The target is the sensory transduction regulator from Brevundimonas.

Target sequence: MHMFRLAAVVAALSLSAGAASAQVTPQAVSDWLSGRALTPELVTEGEESFIRVQDEGLTWLLFFYGCEAQGCDSLQFGAGFTNDSITQDMVNAWNRDRRFLKAYFEAGEEGSAIVQYDMIPTAGAPMDHLSDHVDLWRGTLADFAVHVGYLQAAAEAE

Starting binder: SDKSEKLIIIILPFERAYQKAIDKGEDVLSDEEVEKLVRMVKAGLELNGLEESDEEIKKTIAELQKKRQ

A model of the two together, with the target as the first chain:
């Protein structure tokens, strides 16, 4: 066993820089969403912000955590659906059978399903990272909306 | 309905506010935190062409909070 091989492996491992999370601002995220054929509206009250996004037949919110002057550490997507057909069993079935988005049931005069999804942007390419998660959220949220009867499946609509 | 839509517009920002309280080791929103939340909810209602009194929003927040405690 040559010492040279071990030294090369150690040097390669020592060149690994630790990734740092990137902070993003609500305004920068809102501007970015506008460039993607989405209709964001940024709401700011004092230090608190969220974005309402109109996404074709769906409306969802984007919240921010760990905010300081230079930006926020993480984001949370959120949406809610209410109709008289939504049940706790429907929501539980989604959670059991589907990855990524998780939901909870809120009882009331009509049943509500609340869907949430969190992400932490990575350093280096935080907007590319955000893009992947926005695409995942949009597609999976649409599937959830069909699951709870808010949207009609595309094949059935024809 | 307007009532159901208003509830969703309250629940989502409430969950964020309540999570922040939990992260600090608390299980209740302070009066100042509730007032901030009411302003956020009213801004969200306005975006959706809806209105609600501060009193009704606070009542709903209190009910939601009780369910989580």
């Amino acid at each position: 066993m040559h010492m040279f091989r071990l030294a090369a492996v150690v040097a390669a491992l020592s060149l690994s820089a630790g990734a740092a999370s990137a902070q993003v601002t609500p305004q920068a995220v809102s501007d970015w969403l506008s460039g993607r054929a989405l209709t964001p509206e940024l709401v700011t009250e004092g230090e608190e912000s969220f974005i309402r996004v109109q996404d074709e037949g769906l409306t969802w919110l984007l919240f921010f955590y760990g905010c300081e002057a230079q930006g926020c550490d993480s984001l949370q997507f959120g949406a809610g659906f209410t109709n008289d057909s939504i049940t706790q069993d429907m929501v539980n079935a989604w959670n059991r059978d589907r990855r990524f988005l998780k939901a909870y049931f809120e009882a009331g005069e009509e049943g509500s399903a609340i869907v949430q999804y969190d992400m932490i942007p990575t350093a280096g390419a935080p907007m590319d990272h955000l893009s992947d998660h926005v695409d995942l959220w949009r597609g999976t949220l649409a599937d959830f909306a069909v699951h709870v009867g808010y949207l009609q499946a595309a094949a059935e609509a024809e | 309905s307007d009532k159901s839509e208003k509830l969703i517009i309250i629940i989502l920002p409430f969950e964020r506010a309540y999570q922040k309280a939990i992260d600090k080791g608390e299980d209740v929103l302070s009066d100042e935190e509730v007032e901030k939340l009411v302003r956020m909810v009213k801004a969200g209602l306005e975006l959706n062409g809806l209105e609600e009194s501060d009193e009704e929003i606070k009542k709903t927040i209190a009910e939601l909070q009780k369910k989580r405690q």

All structures and binding effects described here are computed predictions, not measurements.

## Variant 1: K67Y

The starting binder is the first template, meaning the best design so far. What does the swap K67Y in its third helix do?

Result: Predicted affinity decreases. K67 forms a salt bridge with target E106 and a hydrogen bond to the backbone of target A107. Tyrosine only grazes E106, which suggests that this acidic spot prefers a positive charge.

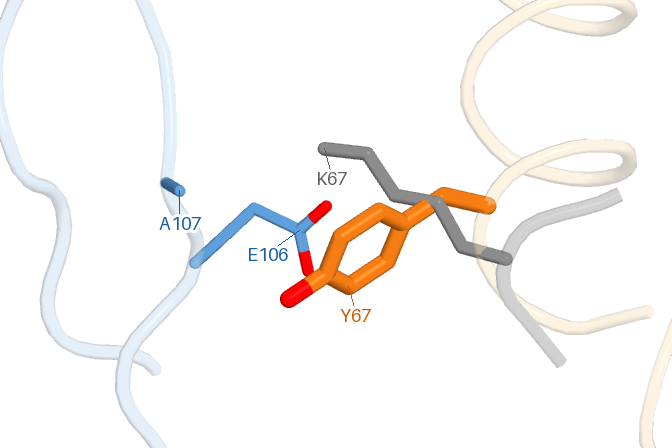
K67Y beside target E106 and A107, with the old side chain gray, the new one orange and target residues blue. Each close-up shows one of several predicted models, with close polar atoms joined by dashes; the discussion ignores those that don't recur across predictions.

## Variant 2: L47E

How does L47E, in helix 2, fare?

Result: The modelled interaction gets weaker. Leucine lies against target E41, V43 and R52, and its backbone hydrogen-bonds to R52. Glutamate loses the R52 contacts and brings a negative charge near E41, probably causing repulsion.

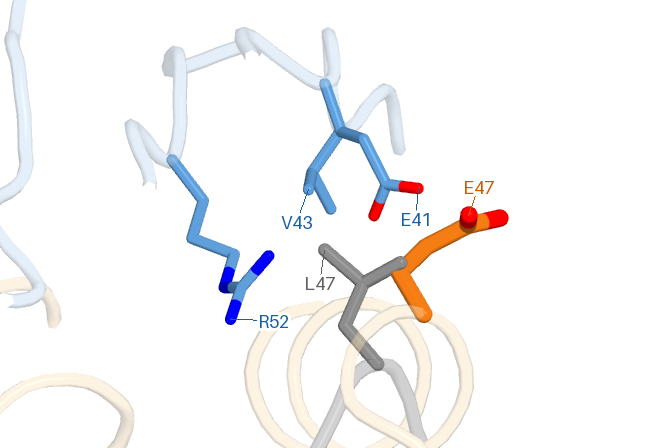
L47E with target E41, V43 and R52.

## Variant 3: L12W

What happens with L12W, in helix 1?

Result: Predicted affinity is far lower. L12 nestles against the target's strands at L61, F63, G78 and A79. Tryptophan keeps these neighbours, reaches target I114, V115 and Q116, and hydrogen-bonds to Q76, while binder R16 loses touch with target Y65. The site may suit leucine's shape, whatever the extra contacts offer.

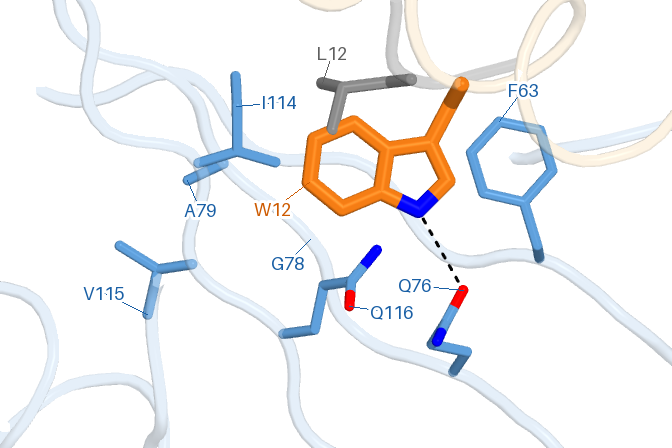
L12W among target F63, Q76, G78, A79 and I114.

## Variant 4: L12I

And what of L12I at the same position?

Result: This is a much poorer predicted binder. Isoleucine retains leucine's partners and adds target I114, so the contacts do not explain the drop. Branching nearer the backbone may fit the site, or the helix, less well.

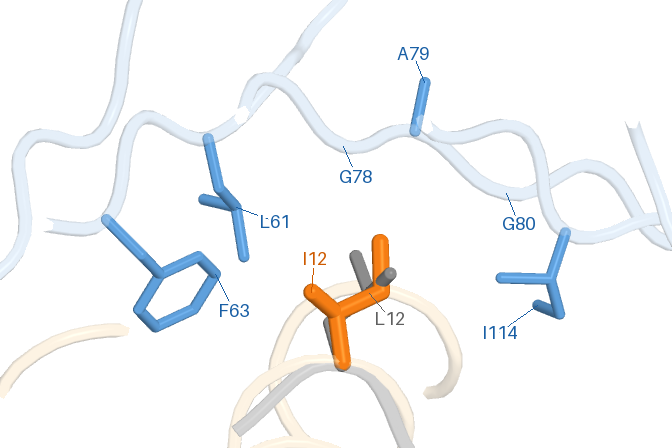
L12I among target L61, F63, G78, A79 and I114.

## Variant 5: R68E

What follows when R68E reverses a charge at the end of helix 3?

Result: The swap is predicted to destabilize the complex greatly. Arginine hydrogen-bonds to target Y104 and forms a salt bridge with target E106. Glutamate finds no lasting partner, and its charge may be unwelcome near E106.

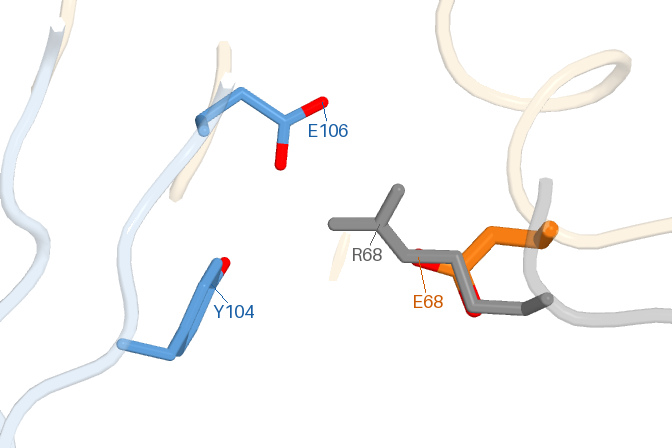
R68E with target Y104 and E106.

## Variant 6: I11M/K20R

How do the conservative helix 1 swaps I11M/K20R perform together?

Result: Predicted affinity is lower. Methionine touches target E106 and I114, as isoleucine does. Arginine keeps lysine's salt bridge to target E48 but gives up its contact with target Y65. That loss may matter, though neither swap is tested alone.

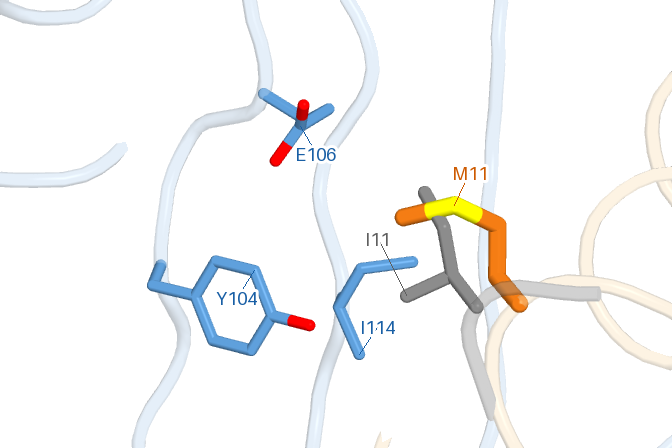
I11M beside target Y104, E106 and I114.

## Variant 7: R68L

What if R68L puts a nonpolar side chain at the end of helix 3?

Result: The modelled interaction gets much weaker. Leucine's side chain cannot make arginine's polar bonds to target Y104 and E106, and it forms no stable contact in their place. The cost could come from losing arginine, from introducing leucine, or from both.

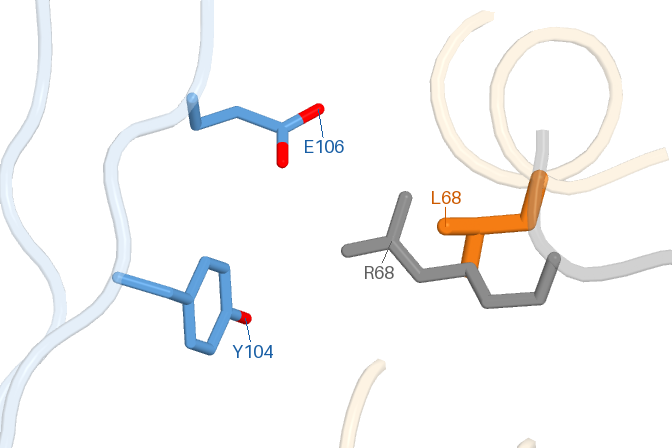
R68L with target Y104 and E106.

## Variant 8: Q19W/L64Y

What comes of Q19W/L64Y, which adds aromatic rings to helices 1 and 3?

Result: Predicted affinity is about the same, and the starting binder remains the template. Tryptophan loses glutamine's contact with target Y65, while tyrosine, like leucine, merely brushes target E106. Neither ring appears to find a useful surface.

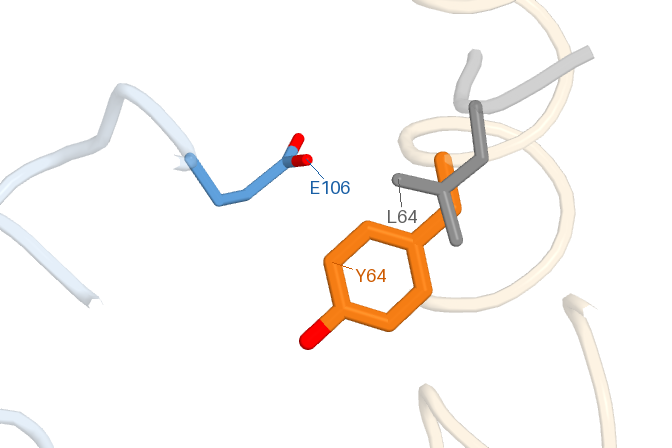
L64Y near target E106.

## Variant 9: L12Y/M40R

How does L12Y/M40R, spanning helices 1 and 2, turn out?

Result: Predicted affinity decreases sharply. In the template, L12 sits on the patch around target F63, and M40 rests against target E45, E48, S49 and F50. The variant cannot be placed reliably on the target, so its contacts are unknown and neither swap can be singled out.

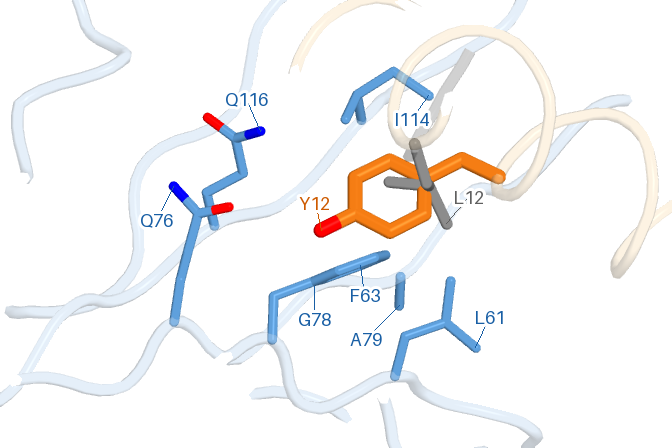
L12Y with target L61, F63, G78, A79 and I114.

## Variant 10: E15D

What is the effect of shortening an acidic side chain in helix 1 with E15D?

Result: Predicted affinity increases, and this variant becomes the template. Aspartate preserves glutamate's hydrogen bond and packing with target Y104, and adds a hydrogen bond to target Q116. The shorter chain seems to hold its carboxylate where both partners can reach it.

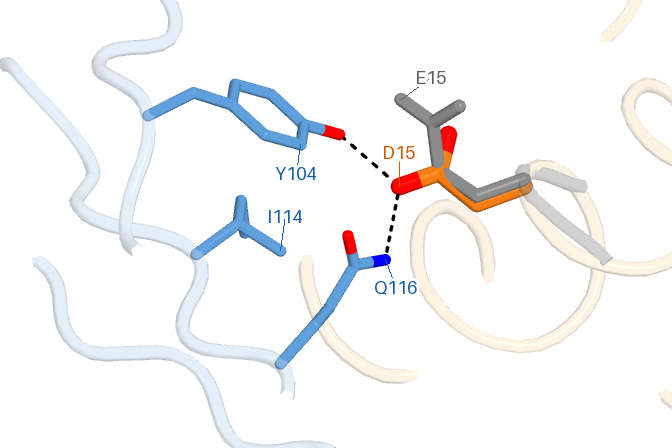
E15D beside target Y104, I114 and Q116.

## Variant 11: R68A

With D15 in place, what does R68A do in helix 3?

Result: The modelled interaction is essentially unchanged, and the template keeps R68. Alanine loses the bonds to target Y104 and E106, while binder I8 gains contact with target F81 and T82. Glutamate and leucine lose the same bonds at great cost, so that loss alone cannot explain their outcomes. Alanine's small size or the new template may make the difference.

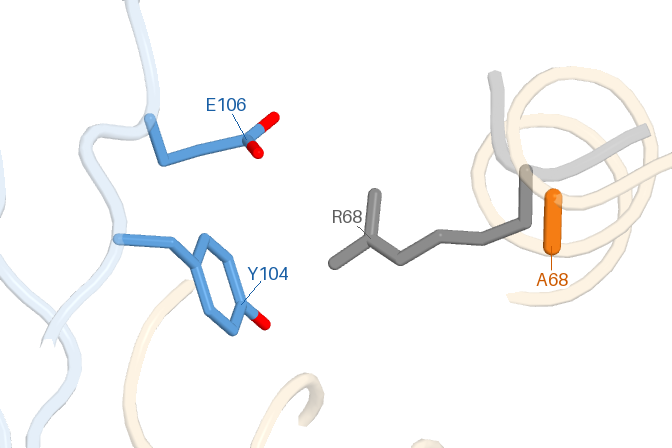
R68A with target Y104 and E106.

## Variant 12: L12I/K36I

Where does L12I/K36I, in helices 1 and 2, lead?

Result: The variant is a far poorer predicted binder. I12 trades target G78 for I114, and I36 settles against target E48, which lysine only skims. L12I is the likelier cause, given its large penalty alone on the earlier template.

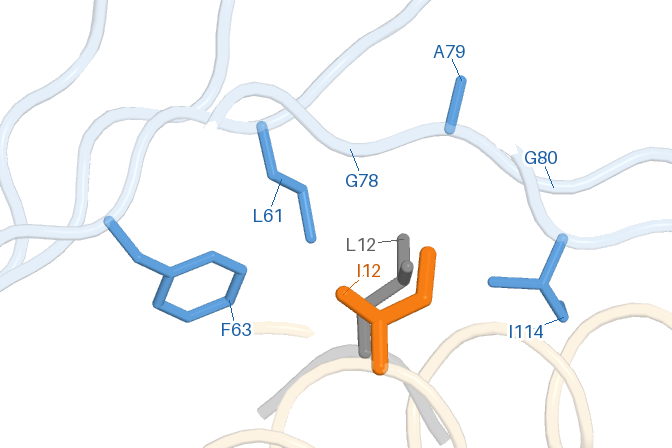
L12I surrounded by target L61, F63, G78, A79 and I114.

## Variant 13: S4A

What happens when S4A removes a hydroxyl near the start of helix 1?

Result: Predicted affinity holds roughly steady, and the swap is not adopted. Alanine still touches target T82 but lacks serine's hydrogen bond to E110 in a target loop. That bond apparently contributes little.

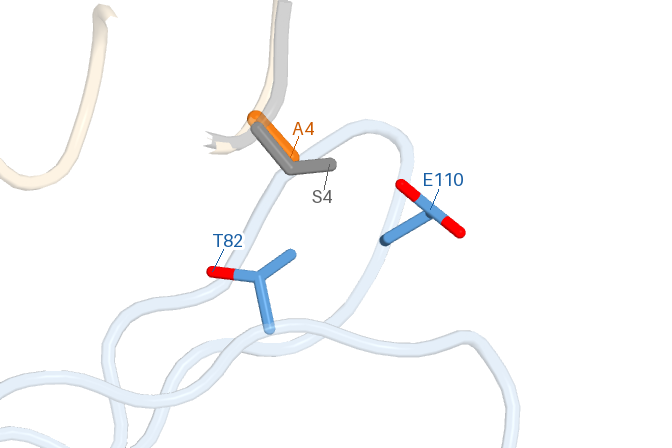
S4A beside target T82 and E110.

## Variant 14: D15T

How does the complex respond to D15T, in helix 1?

Result: The swap is predicted to destabilize it severely. Threonine still hydrogen-bonds to target Y104, but loses the packing there and the bond to target Q116. Glutamate also lacks the Q116 bond, so the missing carboxylate or threonine's branched shape may add to the cost.

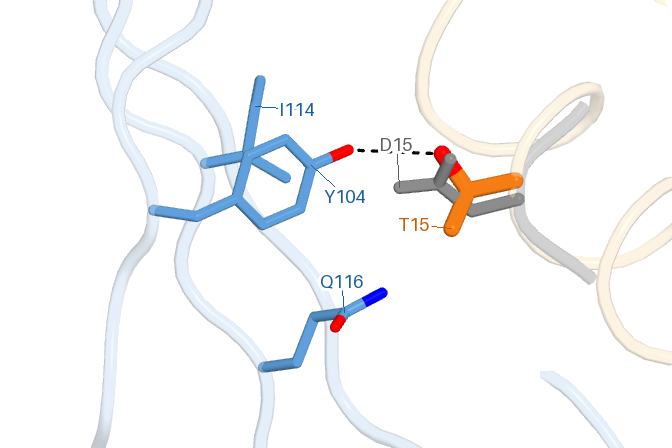
D15T beside target Y104, I114 and Q116.

## Variant 15: S4H/N48W

What do the larger side chains of S4H/N48W bring to helices 1 and 2?

Result: Predicted affinity shows no clear change, so the template stays. Histidine keeps serine's contacts, hydrogen-bonds to the backbone of target T82 and leans on target E110. Tryptophan exchanges asparagine's hydrogen bond to target R52 for packing against R52, T59 and L61. Gains and losses may cancel, or each may be small.

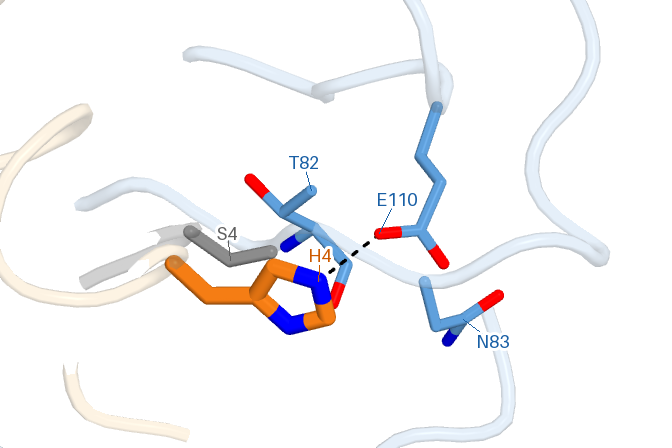
S4H with target T82, N83 and E110.

## Variant 16: L12Y

How does L12Y, in helix 1, behave on its own?

Result: The modelled interaction gets far weaker. Tyrosine leaves target A79, reaches I114 and Q116, and hydrogen-bonds to the V115 backbone. Meanwhile, binder D15 loses its bond to target Q116 and its packing with Y104, and binder R16 loses target F63. The ring seems to disturb an arrangement that leucine fits.

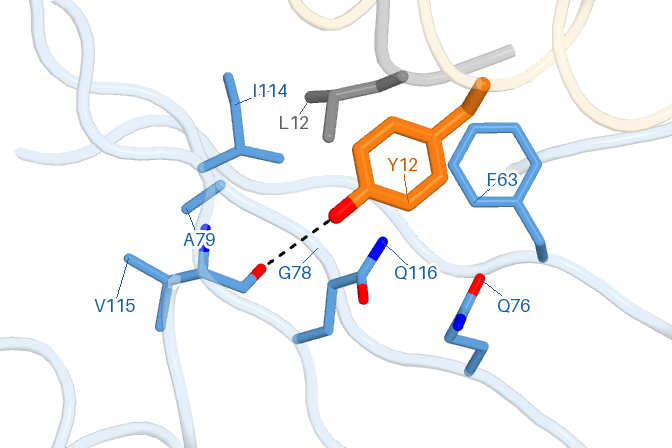
L12Y among target F63, G78, I114, V115 and Q116.

## Variant 17: S4G/R16A

What results from trimming helix 1 side chains with S4G/R16A?

Result: Predicted affinity is higher, and the variant becomes the template. Glycine hardly reaches target T82 and E110. Alanine stays against target F63 but gives up arginine's salt bridge to E48, contact with Y65 and hydrogen bond to the F64 backbone. Binder K20 now takes over those F64 and Y65 contacts, and binder P13 reaches target L61. Removing arginine may let its neighbours settle better, although neither swap is isolated.

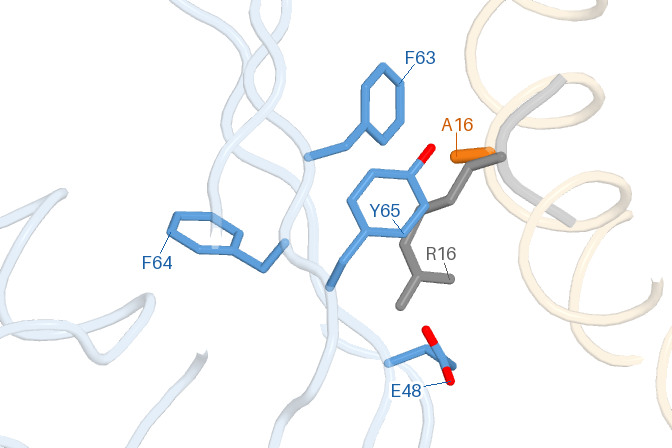
R16A with target E48, F63, F64 and Y65.

## What the target wants

The best design carries S4G/E15D/R16A, and its predicted affinity is far higher than the starting binder's.

Final binder: SDKGEKLIIIILPFDAAYQKAIDKGEDVLSDEEVEKLVRMVKAGLELNGLEESDEEIKKTIAELQKKRQ

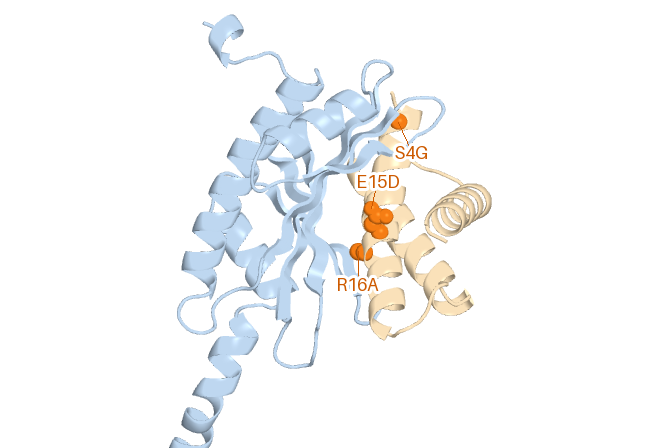
The final complex, with the target pale blue, the binder pale orange and side chains that differ from the start as orange spheres.

The predictions favor a nonpolar face on helix 1, with I8, I11, L12, P13 and A16 lying across the target's strands. Leucine is strongly preferred at position 12, where tryptophan, tyrosine and even isoleucine are best avoided. At position 15, aspartate does best of the residues tried, linking target Y104 and Q116, while threonine is costly.

Around this core, the modelled binder meets target acids with positive charges: K3 pairs with E109, K20 with E48, R39 with E45, and K67 and R68 with E106. The predictions favor lysine over tyrosine at position 67. Position 68 tolerates alanine in the D15 template, but glutamate and leucine fare badly in the starting one.

On helix 2, M40 and L47 provide packing and N48 hydrogen-bonds to target R52. Glutamate at position 47, close to target E41, is disfavored. Overall, the predictions appear to reward fit more than bulk, since no variant that adds an aromatic ring improves on its template.